The target is a glyoxalase-like domain-containing protein from Lysobacter.

Target sequence: MINAHEQSEGRLFLQLYCHDQEQMAQFYESVLPFARVSDYIHGTGGGGEGYRHLVLARKDNGGAQIHLIHAKSWEEKALIGNLHFCVSVRRPLQIREFIEWRGLNVVAYHEAPWQETLVFQDPAGNTVSAVAFAPEVVGCGS

Starting minibinder sequence: GLRRYRRARRRARRIFRRVLRRARREGLSDDAKIALFKDALGDDFTLEVSPSGSALFSNDDIEAKVFFASAEPSILLKKRRPR

A model of the two together, with the target as the first chain:
Amino acid sequence: MINAHEQSEGRLFLQLYCHDQEQMAQFYESVLPFARVSDYIHGTGGGGEGYRHLVLARKDNGGAQIHLIHAKSWEEKALIGNLHFCVSVRRPLQIREFIEWRGLNVVAYHEAPWQETLVFQDPAGNTVSAVAFAPEVVGCGS
Amino acid sequence: GLRRYRRARRRARRIFRRVLRRARREGLSDDAKIALFKDALGDDFTLEVSPSGSALFSNDDIEAKVFFASAEPSILLKKRRPR
Repeated sequence: MINAHEQSEGRLFLQLYCHDQEQMAQFYESVLPFARVSDYIHGTGGGGEGYRHLVLARKDNGGAQIHLIHAKSWEEKALIGNLHFCVSVRRPLQIREFIEWRGLNVVAYHEAPWQETLVFQDPAGNTVSAVAFAPEVVGCGS
Repeated sequence: GLRRYRRARRRARRIFRRVLRRARREGLSDDAKIALFKDALGDDFTLEVSPSGSALFSNDDIEAKVFFASAEPSILLKKRRPR
């Protein structure tokens, strides 16, 4: 029997504050290989409207999860757009084409012998690098 | 016009969903998906495959670009610009 600790052990959780959780989720689902794995409202007592817990995870490898958080306080709003992170993908150039077809801006695109990298911003202003590594360069370190 | 574009857009999305369901069921390669989508769209569409492997289908009314970067293909649609 596998317990909850084994399932969650070593997993990276990334918290992204935003003004619009749905816009962000739709962006990550369409541009990157993420899917919704949790979406519910919690804590509706005490006179508030509660908190929507929206979690995205990669479908292909069970890796890092993204928790999308609606920023309500001014402290939380100050956290919007402050992160820079990388996601491994198969085809950065296709993602570039997709983003450009949507009329959205690419920050940078780099092609080197060891790595293809696309840099763009999500709707909250975080910087995302979509990367693919060359097989003959990456896997040989000892 | 805009009305013709909107009609073509709805049709292309329906065809795309139908092709995707079949492709998933049969485990089709990207090339086979492109071929099936082209066949379903009809003879008035031209096909261009980019160096990245995405596919552009165009006629007088609409451009439909299909991307295979994720586990499921996605489709983007634009009104055709007059020449």

All structures and binding outcomes here are computed predictions, judged by how a model scores the interface, and none is measured.

## Variant 1: Gly53Arg and Leu56Asn

Gly53Arg and Leu56Asn, in the binder's second strand, are predicted to weaken binding greatly, and no reliable complex emerges. Gly53 only grazes target Gln94, while Leu56 rests on target Trp101. Arginine may crowd the interface, or polar asparagine may cover the indole ring poorly.

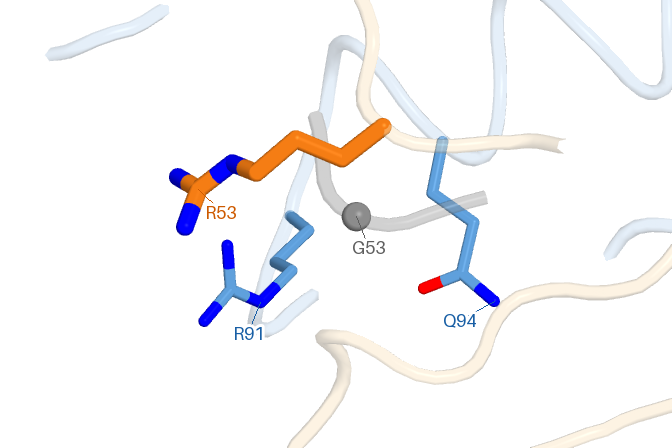
Gly53Arg near target Arg91 and Gln94, with the old side chain gray, the new orange and target residues blue. In every panel, a dashed line is a polar contact in that particular model; the description keeps to bonds found in a majority of the models.

## Variant 2: Ser70Gly and Leu76Ala

With Ser70Gly and Leu76Ala, computed binding goes up, and both edits are kept. Binder loop residue 70 shifts from brushing target Arg90 to brushing Glu29 through Leu32, and binder Ser74 now meets target Ser30. In the fourth strand, Ala76 retains target Trp101 but loses Phe98 and Arg102. Glycine's flexibility may let the loop settle, though neither edit is tested alone.

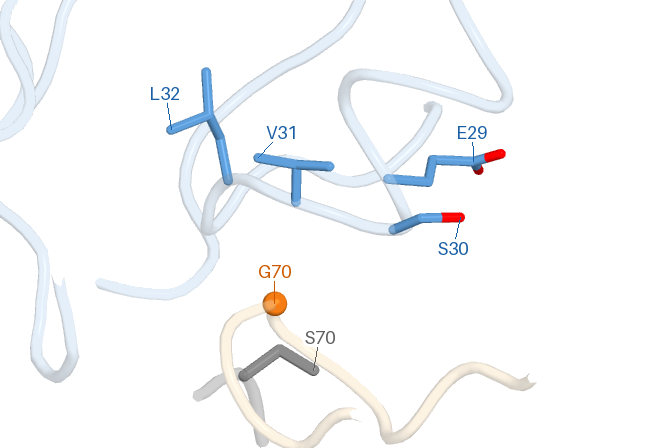
Ser70Gly beside target Glu29, Ser30, Val31 and Leu32.

## Variant 3: Ser50Arg and Lys78Leu

The pair Ser50Arg and Lys78Leu is far inferior by the score to the best design so far, and its placement is uncertain. It removes two hydrogen-bonding groups: Ser50's hydroxyl, which engages target Glu97, and Lys78's amine, which reaches the backbone of target Trp101. Either loss could matter.

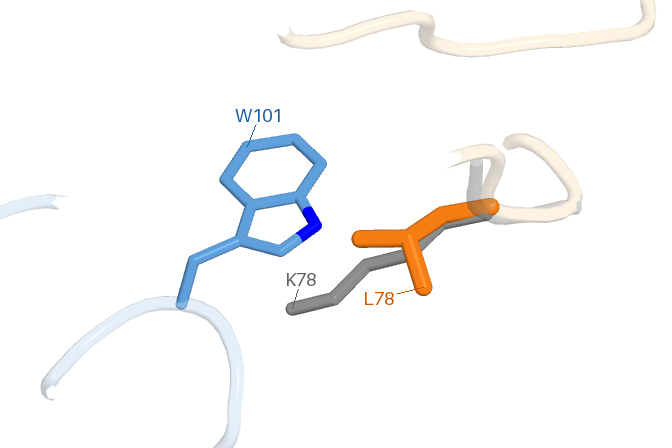
Lys78Leu overlaid on the earlier design's pose, beside target Trp101.

## Variant 4: Ala71Ser

Ala71Ser leaves computed binding essentially unchanged and is not kept. In the binder's loop, alanine lies against target Pro33. Serine instead touches target Lys59 and hydrogen-bonds to the backbone of Glu29, Leu32 and Phe34. Binder Phe68 loses its backbone bond to target Arg90, perhaps offsetting these gains.

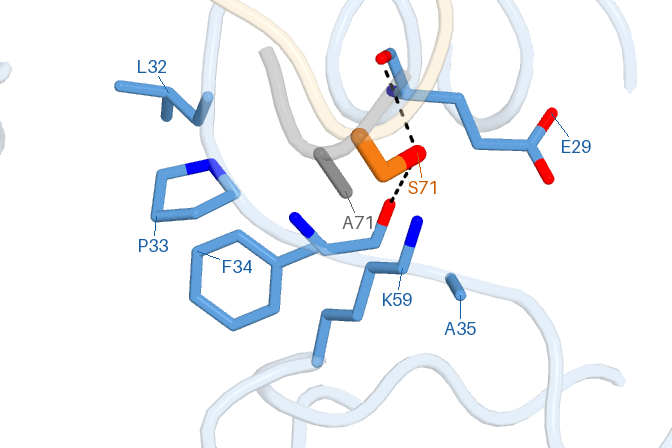
Ala71Ser among target Glu29, Leu32, Pro33, Phe34 and Lys59.

## Variant 5: Phe68Asp

Phe68Asp is predicted to weaken binding. The loop's new aspartate forms salt bridges with target Arg90 and Arg91, but binder Phe67, Ala69 and Ser74 lose contacts with target Glu97, Gln94 and Ser30, respectively. Pairing the charges seems to cost the loop its wider fit.

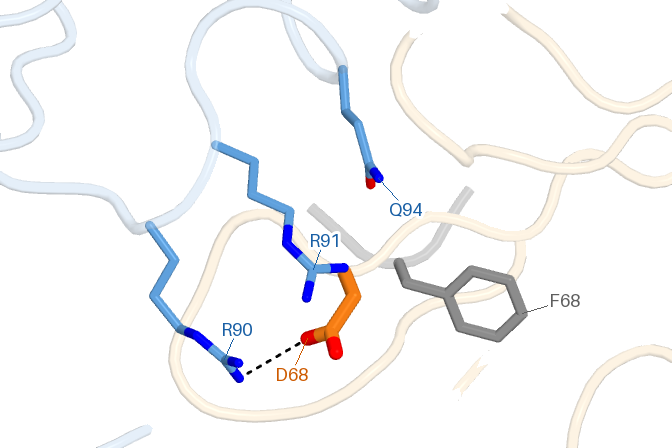
Phe68Asp with target Arg90, Arg91 and Gln94.

## Variant 6: Glu72Leu

Glu72Leu is superior by the score and is carried forward. Glutamate has no steady partner, whereas leucine lies against target Glu29 and bonds to it backbone to backbone. Binder Ala71 adds similar hydrogen bonds with target Glu29 and Leu32. Removing a negative charge near Glu29 plausibly lets the main chains approach.

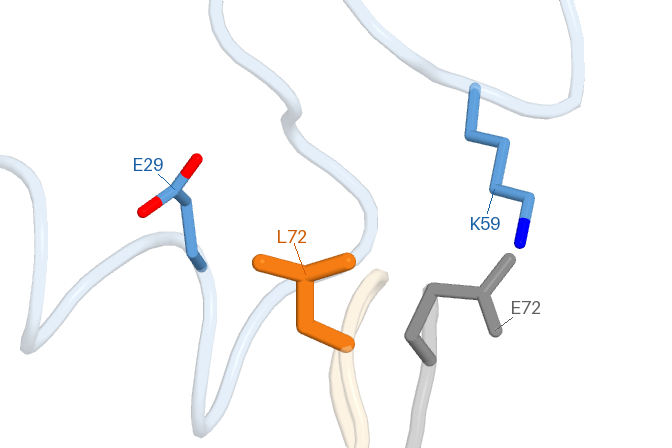
Glu72Leu near target Glu29 and Lys59.

## Variant 7: Lys78Glu

Computed binding falls sharply with Lys78Glu, and the model finds no convincing bound arrangement. Lysine, in the fourth strand, lies against target Trp101. A long, positive side chain suits an electron-rich indole ring, and shorter, negative glutamate probably cannot fill that role.

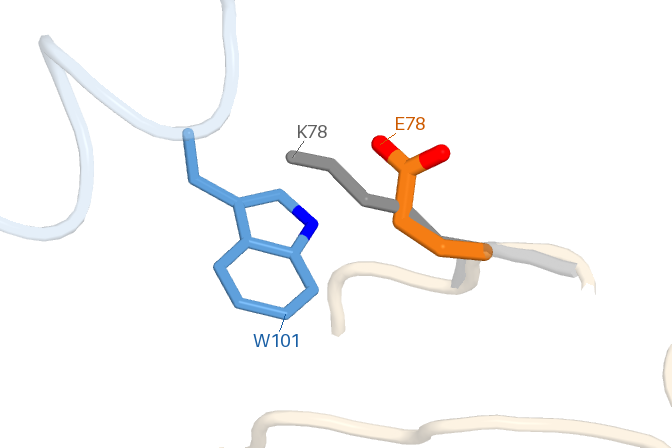
Lys78Glu superimposed on the earlier design's pose, with target Trp101.

## Variant 8: Asp30Asn and Ala71Gly

Together, Asp30Asn and Ala71Gly are far inferior by the score, leaving the complex unresolved. Neutral asparagine cannot keep the salt bridge from the binder's second helix to target Arg91. Glycine removes the methyl group of a residue nestled against target Pro33, Phe34, Ala35 and Lys59. The two effects cannot be separated.

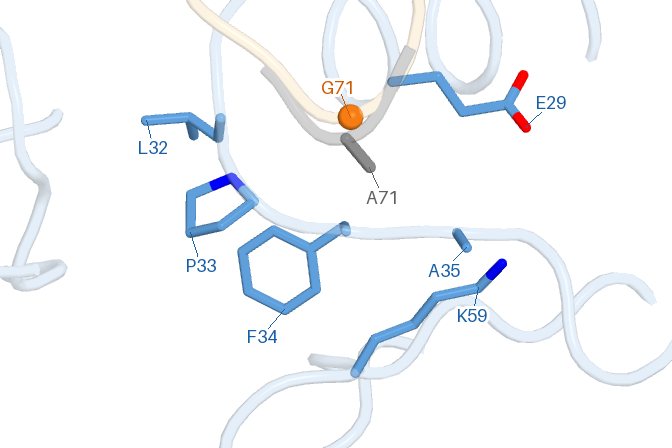
Ala71Gly beside target Glu29, Leu32 through Ala35, and Lys59.

## Variant 9: Ile75Trp

Ile75Trp lowers computed binding. Both side chains at this fourth-strand position make only marginal contact with target Arg102, so the contacts do not explain the decline.

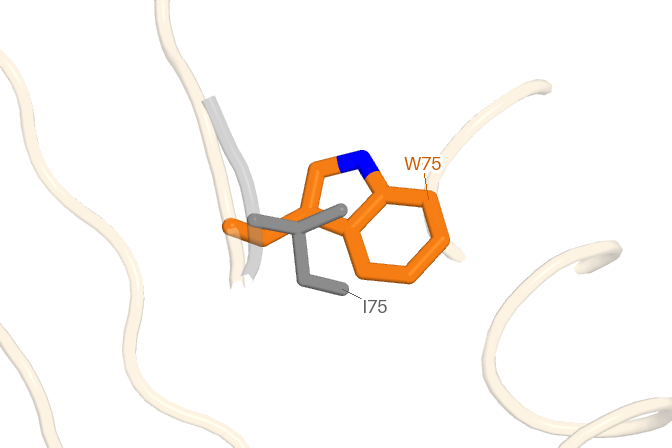
Ile75Trp, with no target residue close enough to be drawn.

## Variant 10: Ser50Ala and Phe67Tyr

Ser50Ala with Phe67Tyr is predicted to weaken binding severely, with no dependable pose. Binder Ser50 only skims target Glu97 at this stage, while Phe67, in the third strand, sits against target Glu97, Phe98 and Trp101. Tyrosine's hydroxyl may be hard to bury there, though losing serine's could also contribute.

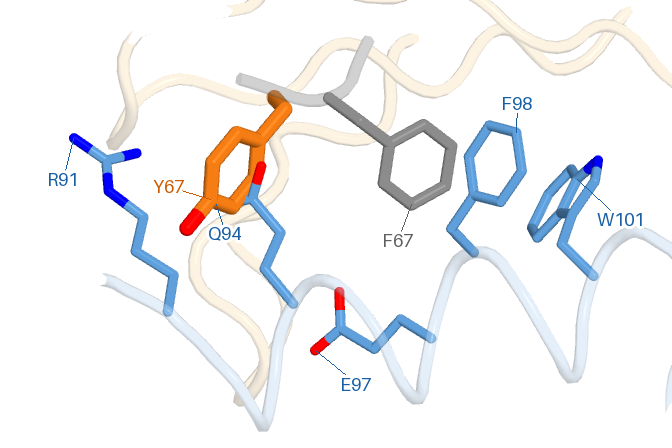
Phe67Tyr laid onto the earlier design's pose, near target Gln94, Glu97, Phe98 and Trp101.

## Variant 11: Phe68Val

Phe68Val sends computed binding far down, and the binder cannot be placed reliably. Phe68 bonds to target Gln94 through its backbone, which valine also has, so contacts alone give no explanation. Branched valine may favor a different loop shape.

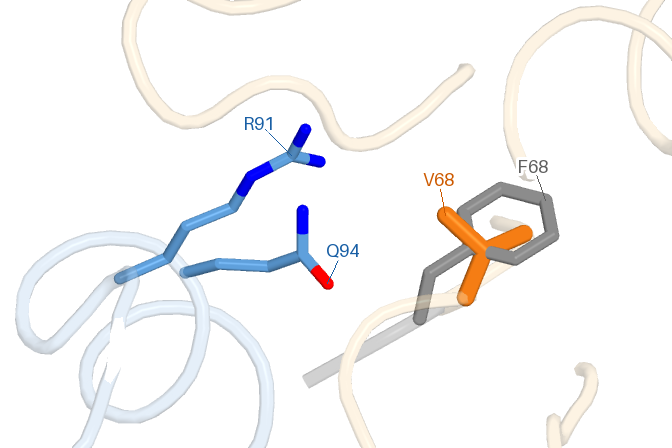
Phe68Val beside target Arg91 and Gln94.

## Variant 12: Phe67Leu and Ser74Gln

The variant carrying Phe67Leu and Ser74Gln is far inferior by the score. Leu67 keeps target Phe98 but trades Glu97 and Trp101 for Val31 and Gln94. Gln74 presses on target Ser30 and Phe98, while binder Gly70 loses a backbone bond to Ser30. The missing ring or a displaced loop may outweigh the added packing.

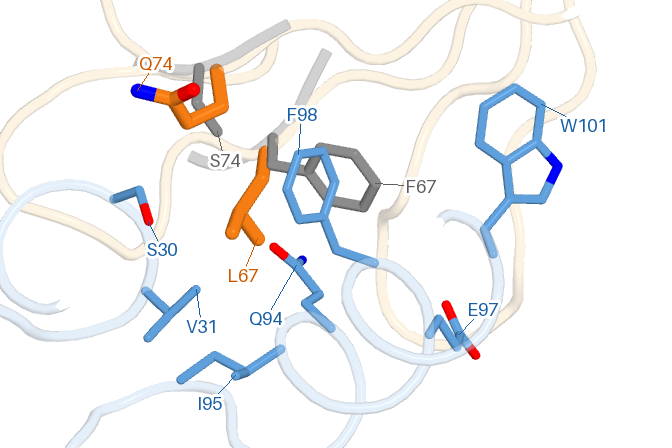
Phe67Leu and Ser74Gln among target Ser30, Val31, Gln94, Glu97, Phe98 and Trp101.

## Variant 13: Lys65Trp

Lys65Trp is predicted to weaken binding greatly and yields no trustworthy complex. From the third strand, lysine forms a salt bridge with target Glu97 and leans on Trp101. Tryptophan lacks the charge and may be too bulky.

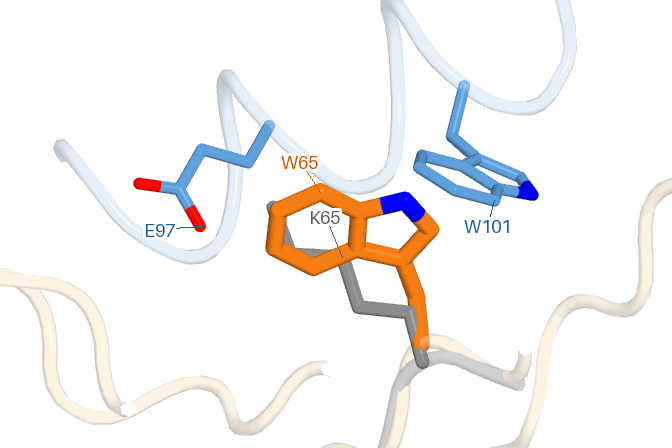
Lys65Trp overlaid on the earlier design's pose, with target Glu97 and Trp101.

## Variant 14: Asp30Glu and Ala76Leu

With Asp30Glu and Ala76Leu, computed binding rises sharply, making this the best design so far. Longer glutamate forms salt bridges with target Arg90 as well as Arg91. Restored Leu76 again covers target Phe98 and Arg102 alongside Trp101. Either edit could drive the gain, and variant 2 may have improved despite its alanine.

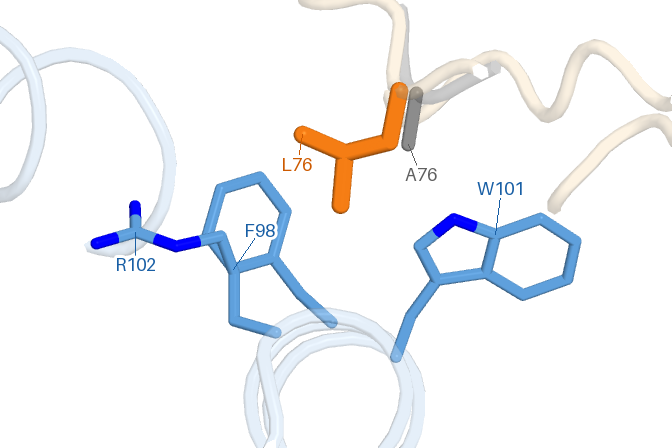
Ala76Leu against target Phe98, Trp101 and Arg102.

## Variant 15: Leu72Thr

Leu72Thr is about level by the score, so leucine stays. Threonine gives up the backbone bond and packing with target Glu29, while binder Ala69 gains contact with target Ile95. This suggests that variant 6 owes more to removing glutamate than to adding leucine.

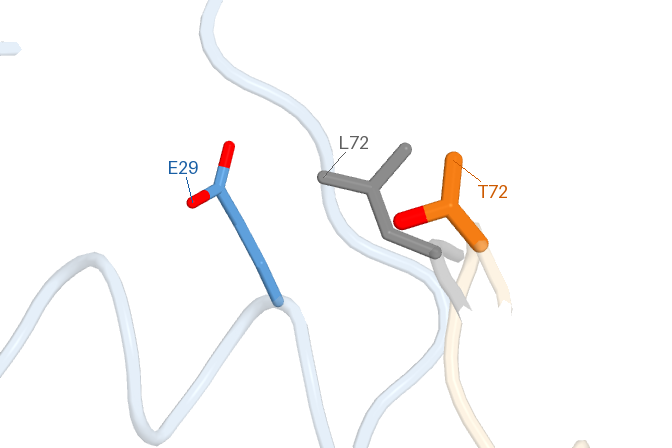
Leu72Thr beside target Glu29.

## Variant 16: Val19Ala and Ser52Asn

Computed binding goes down with Val19Ala and Ser52Asn. Loop residue Asn52 keeps serine's bonds to target Gln94 and Glu97 but loses Leu93, and binder Ser50, Glu63 and Phe67 also shed contacts. Asparagine may fit less neatly, although residue 19, without steady target contact, could act through the binder's first helix.

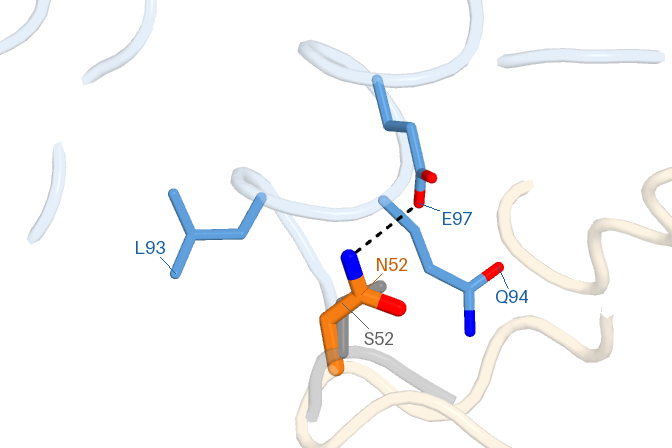
Ser52Asn with target Leu93, Gln94 and Glu97.

## Variant 17: Ala71Ser and Lys78Phe

Combining Ala71Ser and Lys78Phe is far inferior by the score, and the bound geometry is uncertain. Ala71 sits on target Pro33 and Phe34, and Lys78 on target Trp101. Ala71Ser alone is neutral in an earlier background, so losing the lysine is the likelier cause.

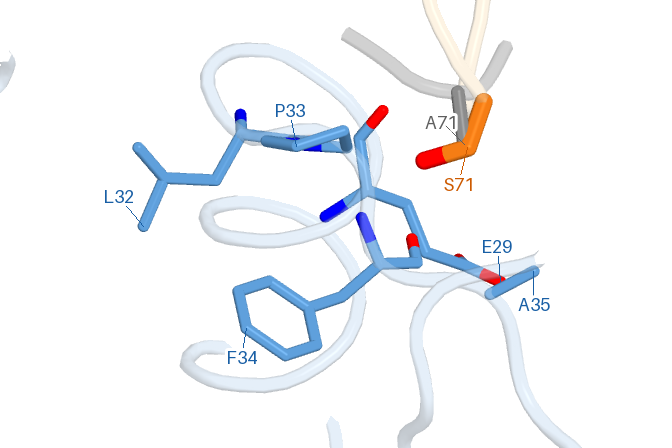
Ala71Ser laid onto the earlier design's pose, beside target Glu29 and Leu32 through Ala35.

## What the predictions favor

The best design overall is variant 14, far superior to the start in predicted binding. It carries Asp30Glu, Ser70Gly and Glu72Leu, with Leu76 restored.

Final sequence: GLRRYRRARRRARRIFRRVLRRARREGLSEDAKIALFKDALGDDFTLEVSPSGSALFSNDDIEAKVFFAGALPSILLKKRRPR

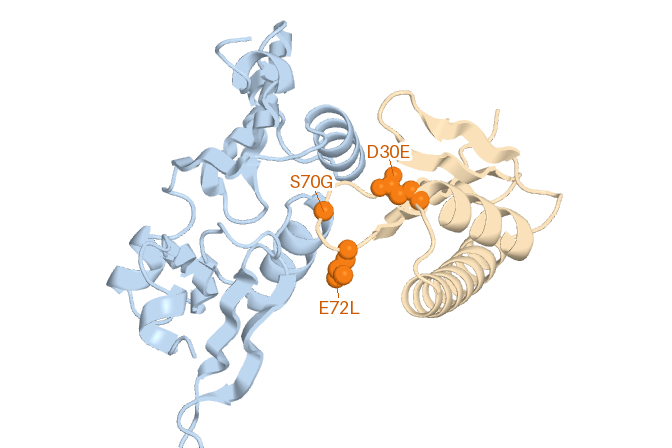
The final complex, with the target pale blue, the binder pale orange and side chains that differ from the start as orange spheres.

The predictions favor covering the target's helical Phe98 and Trp101 with hydrophobic binder residues Leu56, Phe67 and Leu76, flanked by Lys65 and Lys78. Around this patch, small serines at binder positions 50, 52 and 54 join Lys65 in engaging target Glu97, while binder Glu30 pairs with target Arg90 and Arg91.

They also favor a binder loop that hydrogen-bonds through its backbone: Phe68 and Ala69 to target Gln94, and small Gly70 and Ala71 to target Glu29, Ser30 and Leu32. Uncharged leucine or threonine suits binder position 72.

The predictions disfavor replacing binder Lys65, Lys78 or Phe68, or placing tryptophan at 75. Replacing Leu56 or Phe67, enlarging the serines and neutralizing position 30 also look unfavorable, though only paired edits test these. New salt bridges or packing appear to be a poor trade when they cost the loop its backbone hydrogen bonds.